Scientist: The target is a DUF2470 domain-containing protein from Cyanobacteriota, possibly just one domain of it, and the binder is a nanobody.

Target sequence: MSGSISKNISDRICKHMNEDHIDALLIYAQVYGSVEDASAAQMQAIDNHGMDLNVQVFDGAAVPVRINFDHTLSDAEDAHHTLIEMVKRARQSPRSPHQAMSKSRL

Starting nanobody: QWQLVESGGGLVQAGGSLRLSCTASGFTVSDGRTGWYRQTAGNEREWVAFIFVSGHKLYADSVKGRFTISRDNAKNTVYLQMNSLKPEDTAVYYCATNRSKFGSTLSWGQGTPVTVSS

Here is the predicted structure of the unmutated complex.
């Protein structure tokens, strides 16, 4: 398990995503988390295998959602690249009906 | 018909321990993600621990290192072991599950009160 994302690294990634990338978090929840009616999402933790999101649905109780990566992350740089590629792929996906005509708006 | 029944709540002194149980009937608990929420008067329910279909576990920061969630598939039961309890852990604790691994809709138990006295 060498190359583990430490708690400190996870906290920094979560803080950055929660402060600066709220739109990407919602997309992860809607597309990869299969919560199509998600209204908001926060990143709670990230590890070498996936991320945990706190997802809200129309002001209801938040529900945690686990999203696994398609590979084991090697470090924080790999996490950064993986998160960027996931949002790019999700915006191209026909899976979300809200993205069919205006993918750049998600 | 399905049912979720919580048990194990009660009054305990600070520093003490309680074990909550959530037993499902009418569905298989391991088919969905199941967790524990808590609620204080006038506030929204907040999750404290979850166990996913894969066995992956997640804890709120306020309980990490003190609470442990586990699942016994033979008994169709999810447990919350609560150690080193603090007065701020006082709440009604609810078991919640989405009975399958996708979707966001939760099914709730009736709740079990926990009081931690100083």
């Amino acid at each position: 398990m060498s190359g583990s994302i430490s708690k400190n690294i996870s906290d920094r990634i979560c803080k950055h995503m929660n402060e600066d990338h709220i739109d990407a978090l919602l997309i992860y929840a809607q597309v990869y988390g299969s919560v199509e009616d998600a209204s908001a999402a926060q990143m709670q933790a990230i590890d070498n295998h996936g991320m945990d999101l706190n997802v809200q649905v129309f002001d209801g109780a938040a529900v945690p959602v686990r999203i696994n990566f398609d590979h084991t992350l090697s470090d924080a740089e790999d996490a950064h690249h993986t998160l960027i590629e996931m949002v790019k792929r999700a915006r191209q996906s026909p899976r979300s009906p809200h993205q069919a005509m205006s993918k750049s708006r998600l | 018909q399905w049912q979720l029944v919580e048990s194990g709540g009660g009054l305990v002194q600070a520093g003490g321990s309680l074990r909550l149980s959530c037993t499902a009937s009418g569905f298989t608990v391991s088919d969905g993600r199941t967790g524990w929420y808590r609620q204080t008067a006038g506030n929204e329910r907040e999750w404290v621990a979850f166990i996913f279909v894969s066995g992956h576990k997640l804890y709120a920061d306020s309980v990490k290192g003190r609470f442990t969630i586990s699942r016994d598939n033979a008994k169709n039961t999810v447990y919350l072991q609560m150690n080193s309890l603090k007065p701020e852990d006082t709440a009604v604790y609810y078991c919640a599950t989405n009975r399958s691994k996708f979707g966001s809709t939760l099914s709730w138990g009736q709740g079990t009160p926990v009081t931690v006295s100083s």

What is the site like?

Colleague: It lies mainly on the target's strands, where nonpolar Val63, Pro64 and Val65 sit near charged Asp52 and Arg66. All structures and outcomes here come from computation, not experiment. Numbering runs sequentially along each chain, without an antibody scheme.

Scientist: What does the first trial, F52M in CDR2, do?

Colleague: Binder Phe52 rests against target Pro64, Val65 and Arg66. With methionine, the nanobody is predicted to bind much more weakly. No reliable binding arrangement emerges, but a flexible chain probably covers this stretch less well than a flat ring.

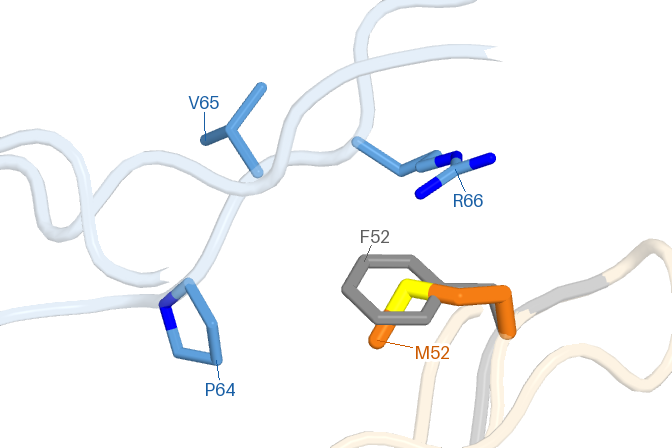
F52M overlaid on the earlier pose, with the old side chain gray, the new one orange, and target Pro64, Val65 and Arg66 blue. Here and below, any dashes link polar atoms that lie close in one sampled model; the text counts only contacts that most of the models share.

Scientist: And H56I, in the same loop?

Colleague: Binder His56 hydrogen-bonds to target Asp52 and Arg66 and lies against that arginine. The replacement is expected to reduce affinity. Its contacts are uncertain, though isoleucine's inability to form side-chain hydrogen bonds is a likely cause.

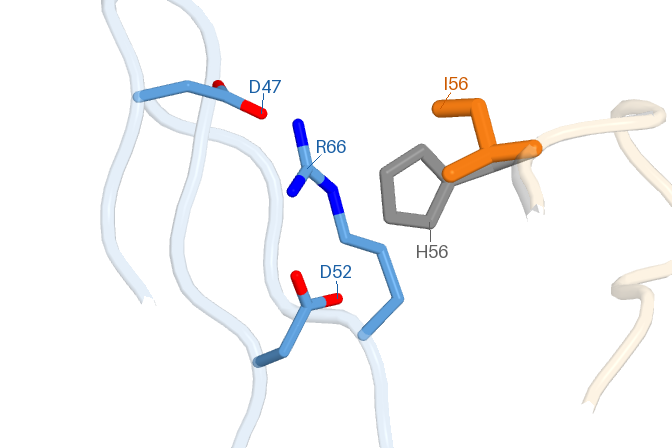
H56I overlaid on the earlier pose, with target Asp47, Asp52 and Arg66.

Scientist: What about L106E in CDR3?

Colleague: Binder Leu106 touches target Val63. Glutamate is predicted to be highly damaging. The variant cannot be placed with confidence; presumably a charge is a poor partner for valine's hydrocarbon surface.

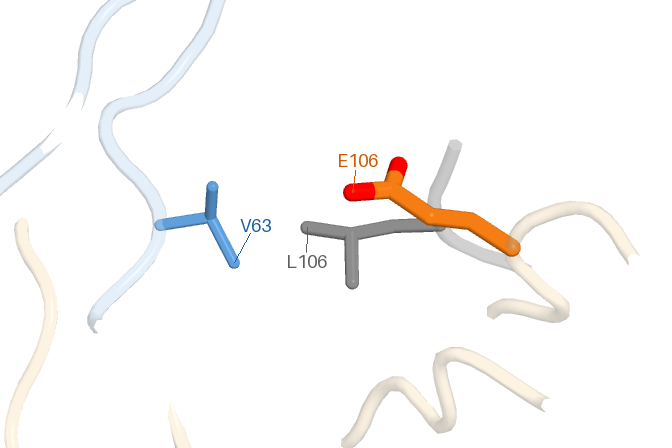
L106E overlaid on the earlier pose, with target Val63.

Scientist: How does F52E fare?

Colleague: This again replaces the ring lying on target Pro64, Val65 and Arg66. Predicted binding is weaker, though the drop is smaller than with methionine. Attraction to Arg66 might offset some lost packing, but there is no dependable structure to support that.

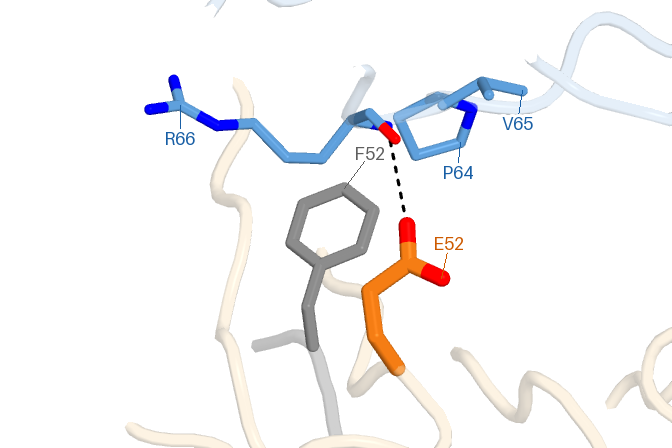
F52E with target Pro64, Val65 and Arg66.

Scientist: What happens with F50V?

Colleague: Binder Phe50, in CDR2, sits against target Pro64. Valine is predicted to be strongly deleterious. The new contacts are unresolved, but aromatic rings pair well with proline, and valine may be too short to reach it.

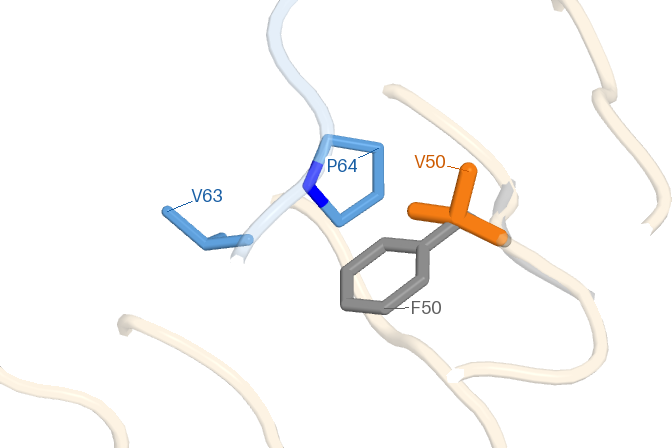
F50V overlaid on the earlier pose, with target Val63 and Pro64.

Scientist: And S104R in CDR3?

Colleague: Binder Ser104 hydrogen-bonds to target Asp37. The arginine variant is predicted to bind more weakly. A salt bridge is conceivable, but no clear binding mode appears. Perhaps the long, charged side chain suits the nearby target valines poorly.

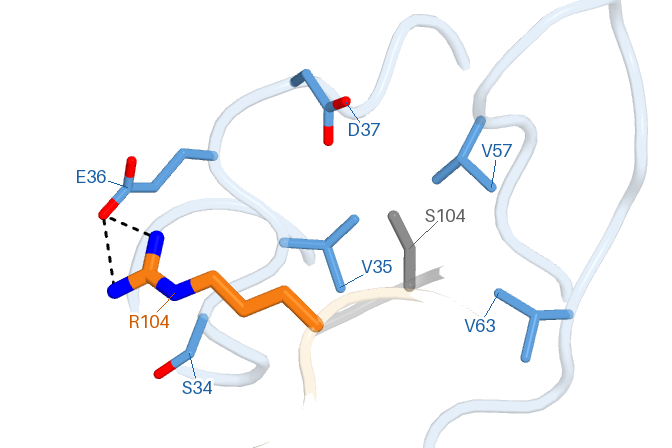
S104R with target Val35, Asp37, Val57 and Val63.

Scientist: What does H56Q do?

Colleague: It swaps out the histidine bonded to target Asp52 and Arg66. Predicted binding is much weaker, and the geometry is uncertain. Glutamine can form hydrogen bonds too, so the ring's shape may matter as well as its polarity.

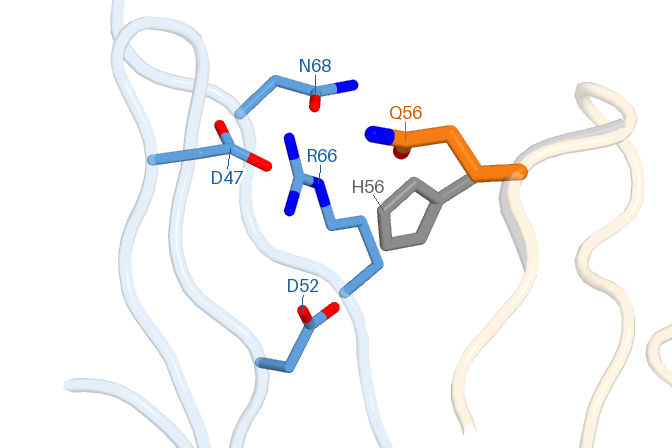
H56Q overlaid on the earlier pose, with target Asp47, Asp52, Arg66 and Asn68.

Scientist: How about G103D?

Colleague: Binder Gly103, in CDR3, only grazes target Ser34. Aspartate is expected to reduce affinity sharply. Without a trustworthy placement the cause is speculative: the loop may need glycine's backbone freedom, or lack room for a side chain.

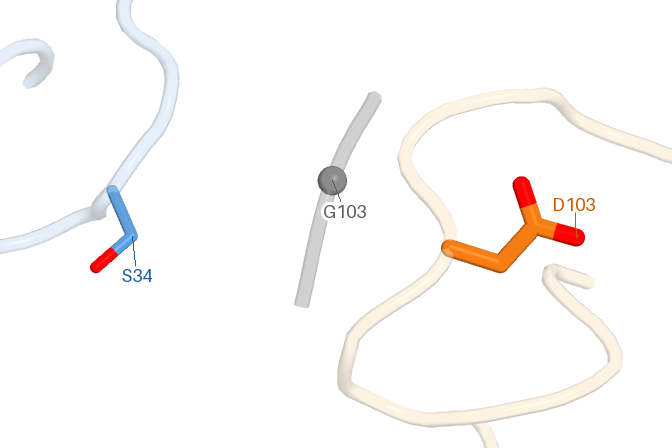
G103D overlaid on the earlier pose, with target Ser34.

Scientist: And L58R in CDR2?

Colleague: Binder Leu58 leans on target Asp52. Arginine is predicted to be very damaging. No convincing complex forms in the model. Although Asp52 offers an opposite charge, nearby target Arg66 could repel the newcomer, and leucine's compact fit may be lost.

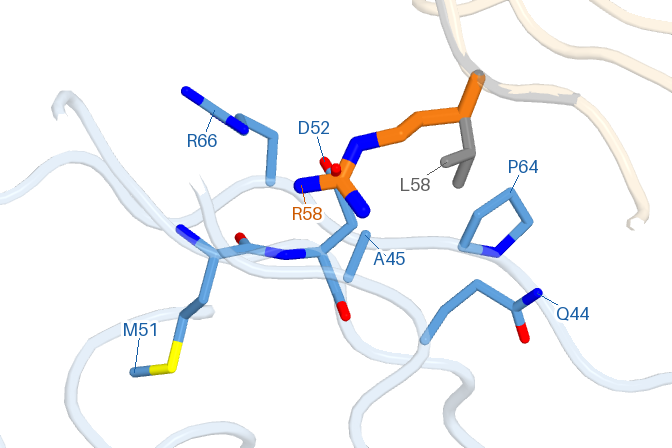
L58R overlaid on the earlier pose, with target Gln44, Asp52, Pro64 and Arg66.

Scientist: What comes of S104I?

Colleague: The best design so far is still the starting one, with Ser104 bonded to target Asp37. With isoleucine it is predicted to bind much more tightly, and this replacement is carried forward. Ile104 gives up the hydrogen bond and nestles against target Val35, Val55, Gln56, Val57 and Val63. Binder Trp47 also gains packing against target Asn54. Covering the valine-rich patch probably outweighs the lost polar contact.

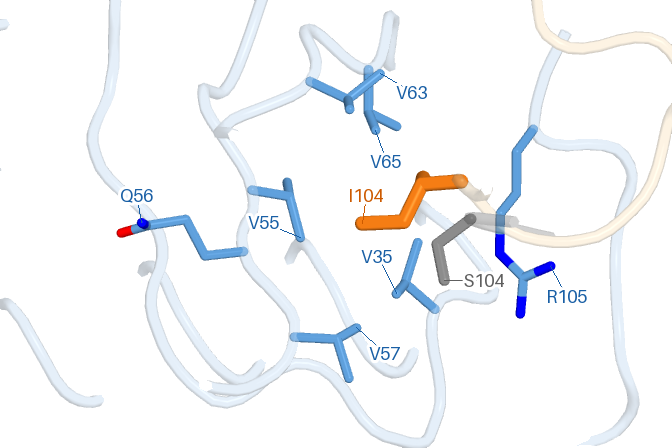
S104I with target Val35, Val55, Gln56, Val57 and Val63.

Scientist: With Ile104 in place, what does H56S do?

Colleague: Binder His56 now both touches and hydrogen-bonds to target Asp52 and Arg66. Serine is predicted to be severely deleterious. Its contacts cannot be assigned, but it is probably too short to span those partners and, like isoleucine and glutamine, lacks the ring.

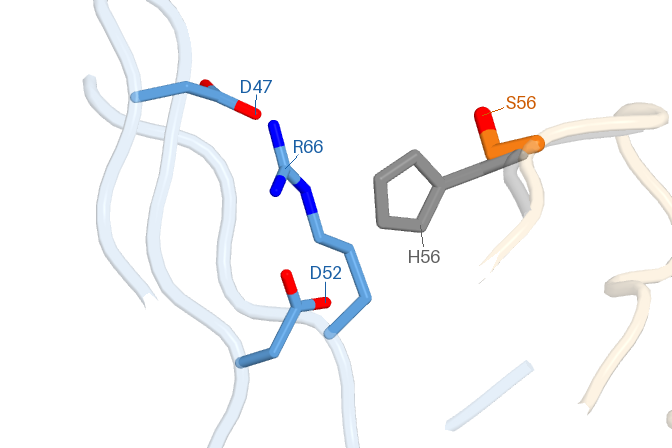
H56S overlaid on the earlier pose, with target Asp47, Asp52 and Arg66.

Scientist: What about R33Y in CDR1?

Colleague: Binder Arg33 hydrogen-bonds to the backbone of target Pro64. Predicted binding is far weaker than for the best design so far. There is no reliable arrangement to inspect; the bond may be lost, or the rigid ring may crowd the interface.

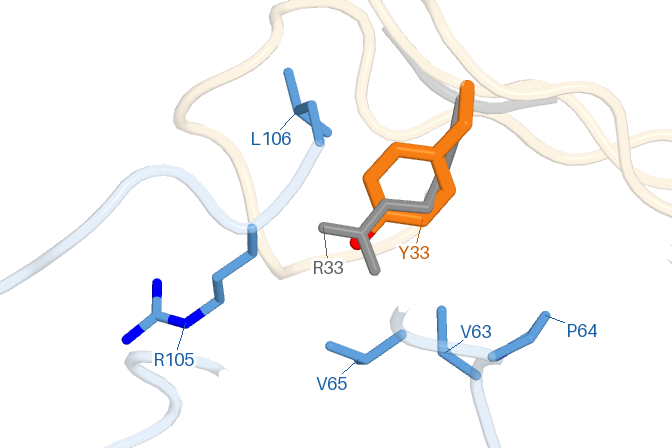
R33Y overlaid on the earlier pose, with target Pro64, Val65 and Arg105.

Scientist: And I104G?

Colleague: Binder Ile104 covers the target's valine patch and Gln56. Glycine is expected to reduce affinity greatly. The variant has no well-defined placement, and removing the side chain presumably leaves the patch bare.

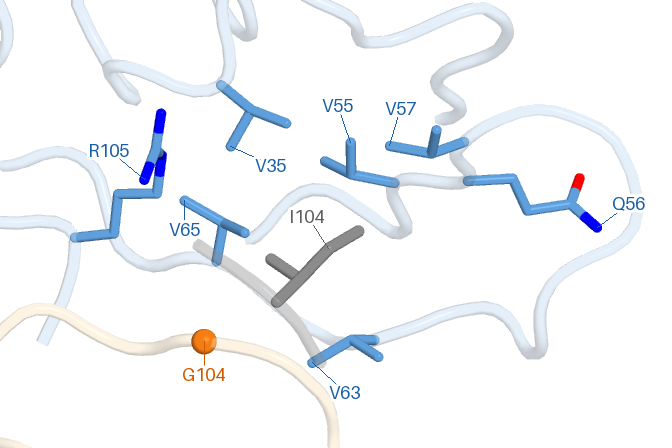
I104G overlaid on the earlier pose, with target Val35, Val55, Val57 and Val63.

Scientist: How does S100W fare?

Colleague: Binder Ser100, in CDR3, has no consistent contact with the target. Tryptophan is predicted to be highly damaging. The complex is poorly defined, and the contacts do not explain the result, though the bulk might disturb the loop.

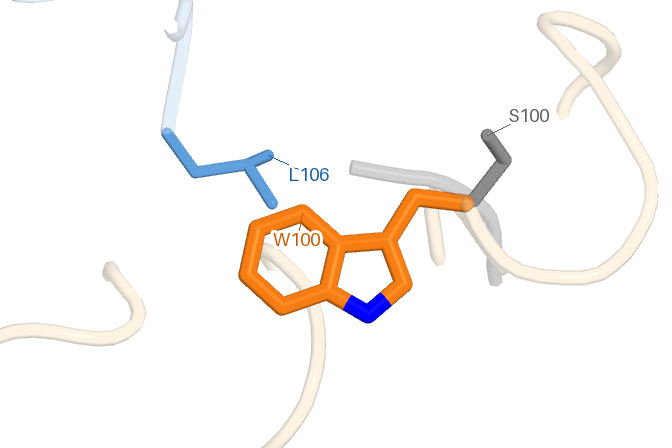
S100W overlaid on the earlier pose, with target Leu106.

Scientist: What happens with F50M?

Colleague: This replaces the binder's Phe50 ring on target Pro64. The variant is predicted to bind far more weakly, and its contacts are unclear. Both methionine and valine are nonpolar, which suggests that this position needs aromatic shape as well.

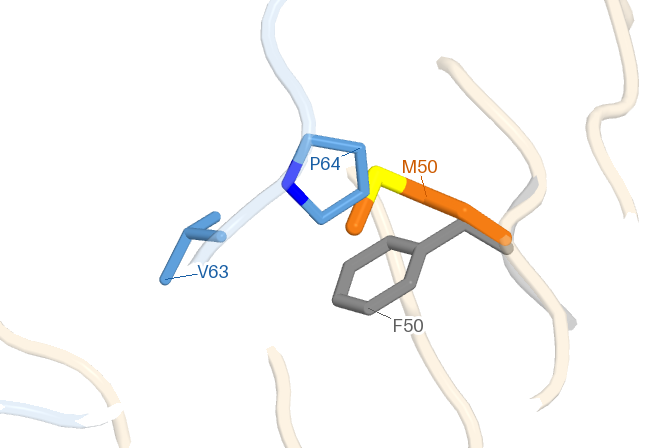
F50M overlaid on the earlier pose, with target Val63 and Pro64.

Scientist: And R33D?

Colleague: It reverses the charge of the binder residue bonded to target Pro64's backbone. The replacement is predicted to be beneficial and is kept. Asp33 makes no lasting target contact. Elsewhere, binder Gly103 gains a backbone-to-backbone hydrogen bond with target Ser34, while binder Ile104 loses touch with target Gln56. The benefit may be indirect, through CDR3 settling differently or less repulsion from target Arg105. Arginine's bond seems dispensable, so crowding better explains the tyrosine result.

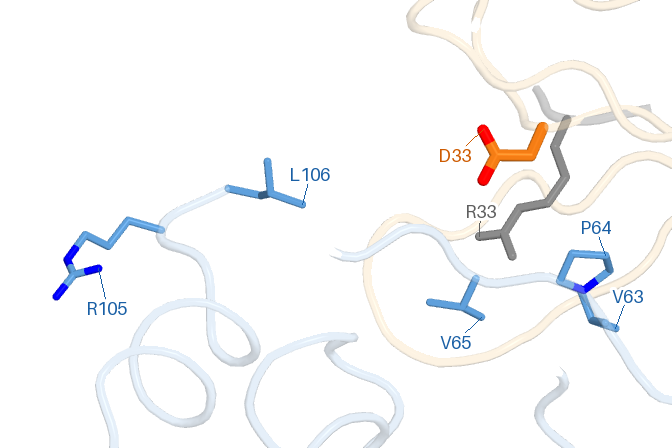
R33D with target Pro64, Val65 and Arg105.

Scientist: Which design is best overall?

Colleague: R33D/S104I, which has a confidently modelled interface and is predicted to bind much more tightly than the starting nanobody.

Its sequence is: QWQLVESGGGLVQAGGSLRLSCTASGFTVSDGDTGWYRQTAGNEREWVAFIFVSGHKLYADSVKGRFTISRDNAKNTVYLQMNSLKPEDTAVYYCATNRSKFGITLSWGQGTPVTVSS

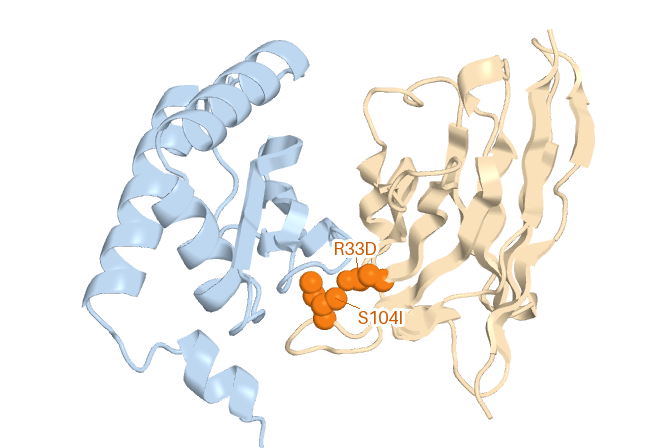
The final complex, with the target pale blue, the binder pale orange and the R33D/S104I side chains as orange spheres.

Scientist: So what does this target want from a binder?

Colleague: The predictions favor a nonpolar side chain such as isoleucine at binder position 104, against target Val35, Val55 and Val63, with binder Leu106 also covering Val63. In CDR2 they favor aromatic rings at 50 and 52 around target Pro64, histidine at 56 linking target Asp52 and Arg66, and leucine at 58. Binder position 103 is better left as glycine beside target Ser34, and aspartate is preferred to arginine or tyrosine at 33.

Other modelled contacts are untested by replacement. In the binder's framework, Tyr37 bonds to the backbone of target Ala62, Trp47 meets target Gln44, Asn54 and Pro64, and Trp108 rests on target Ala61. Binder Asp61 forms a salt bridge with target Lys7, although binder Lys64 puts a like charge nearby. In CDR3, Phe102 touches target Ser34, Met101 and Ser102.

The predictions argue against removing the CDR2 rings, adding bulky aromatics at binder positions 33 or 100, and putting charges at 58, 103, 104 or 106, even where an opposite charge on the target lies close by.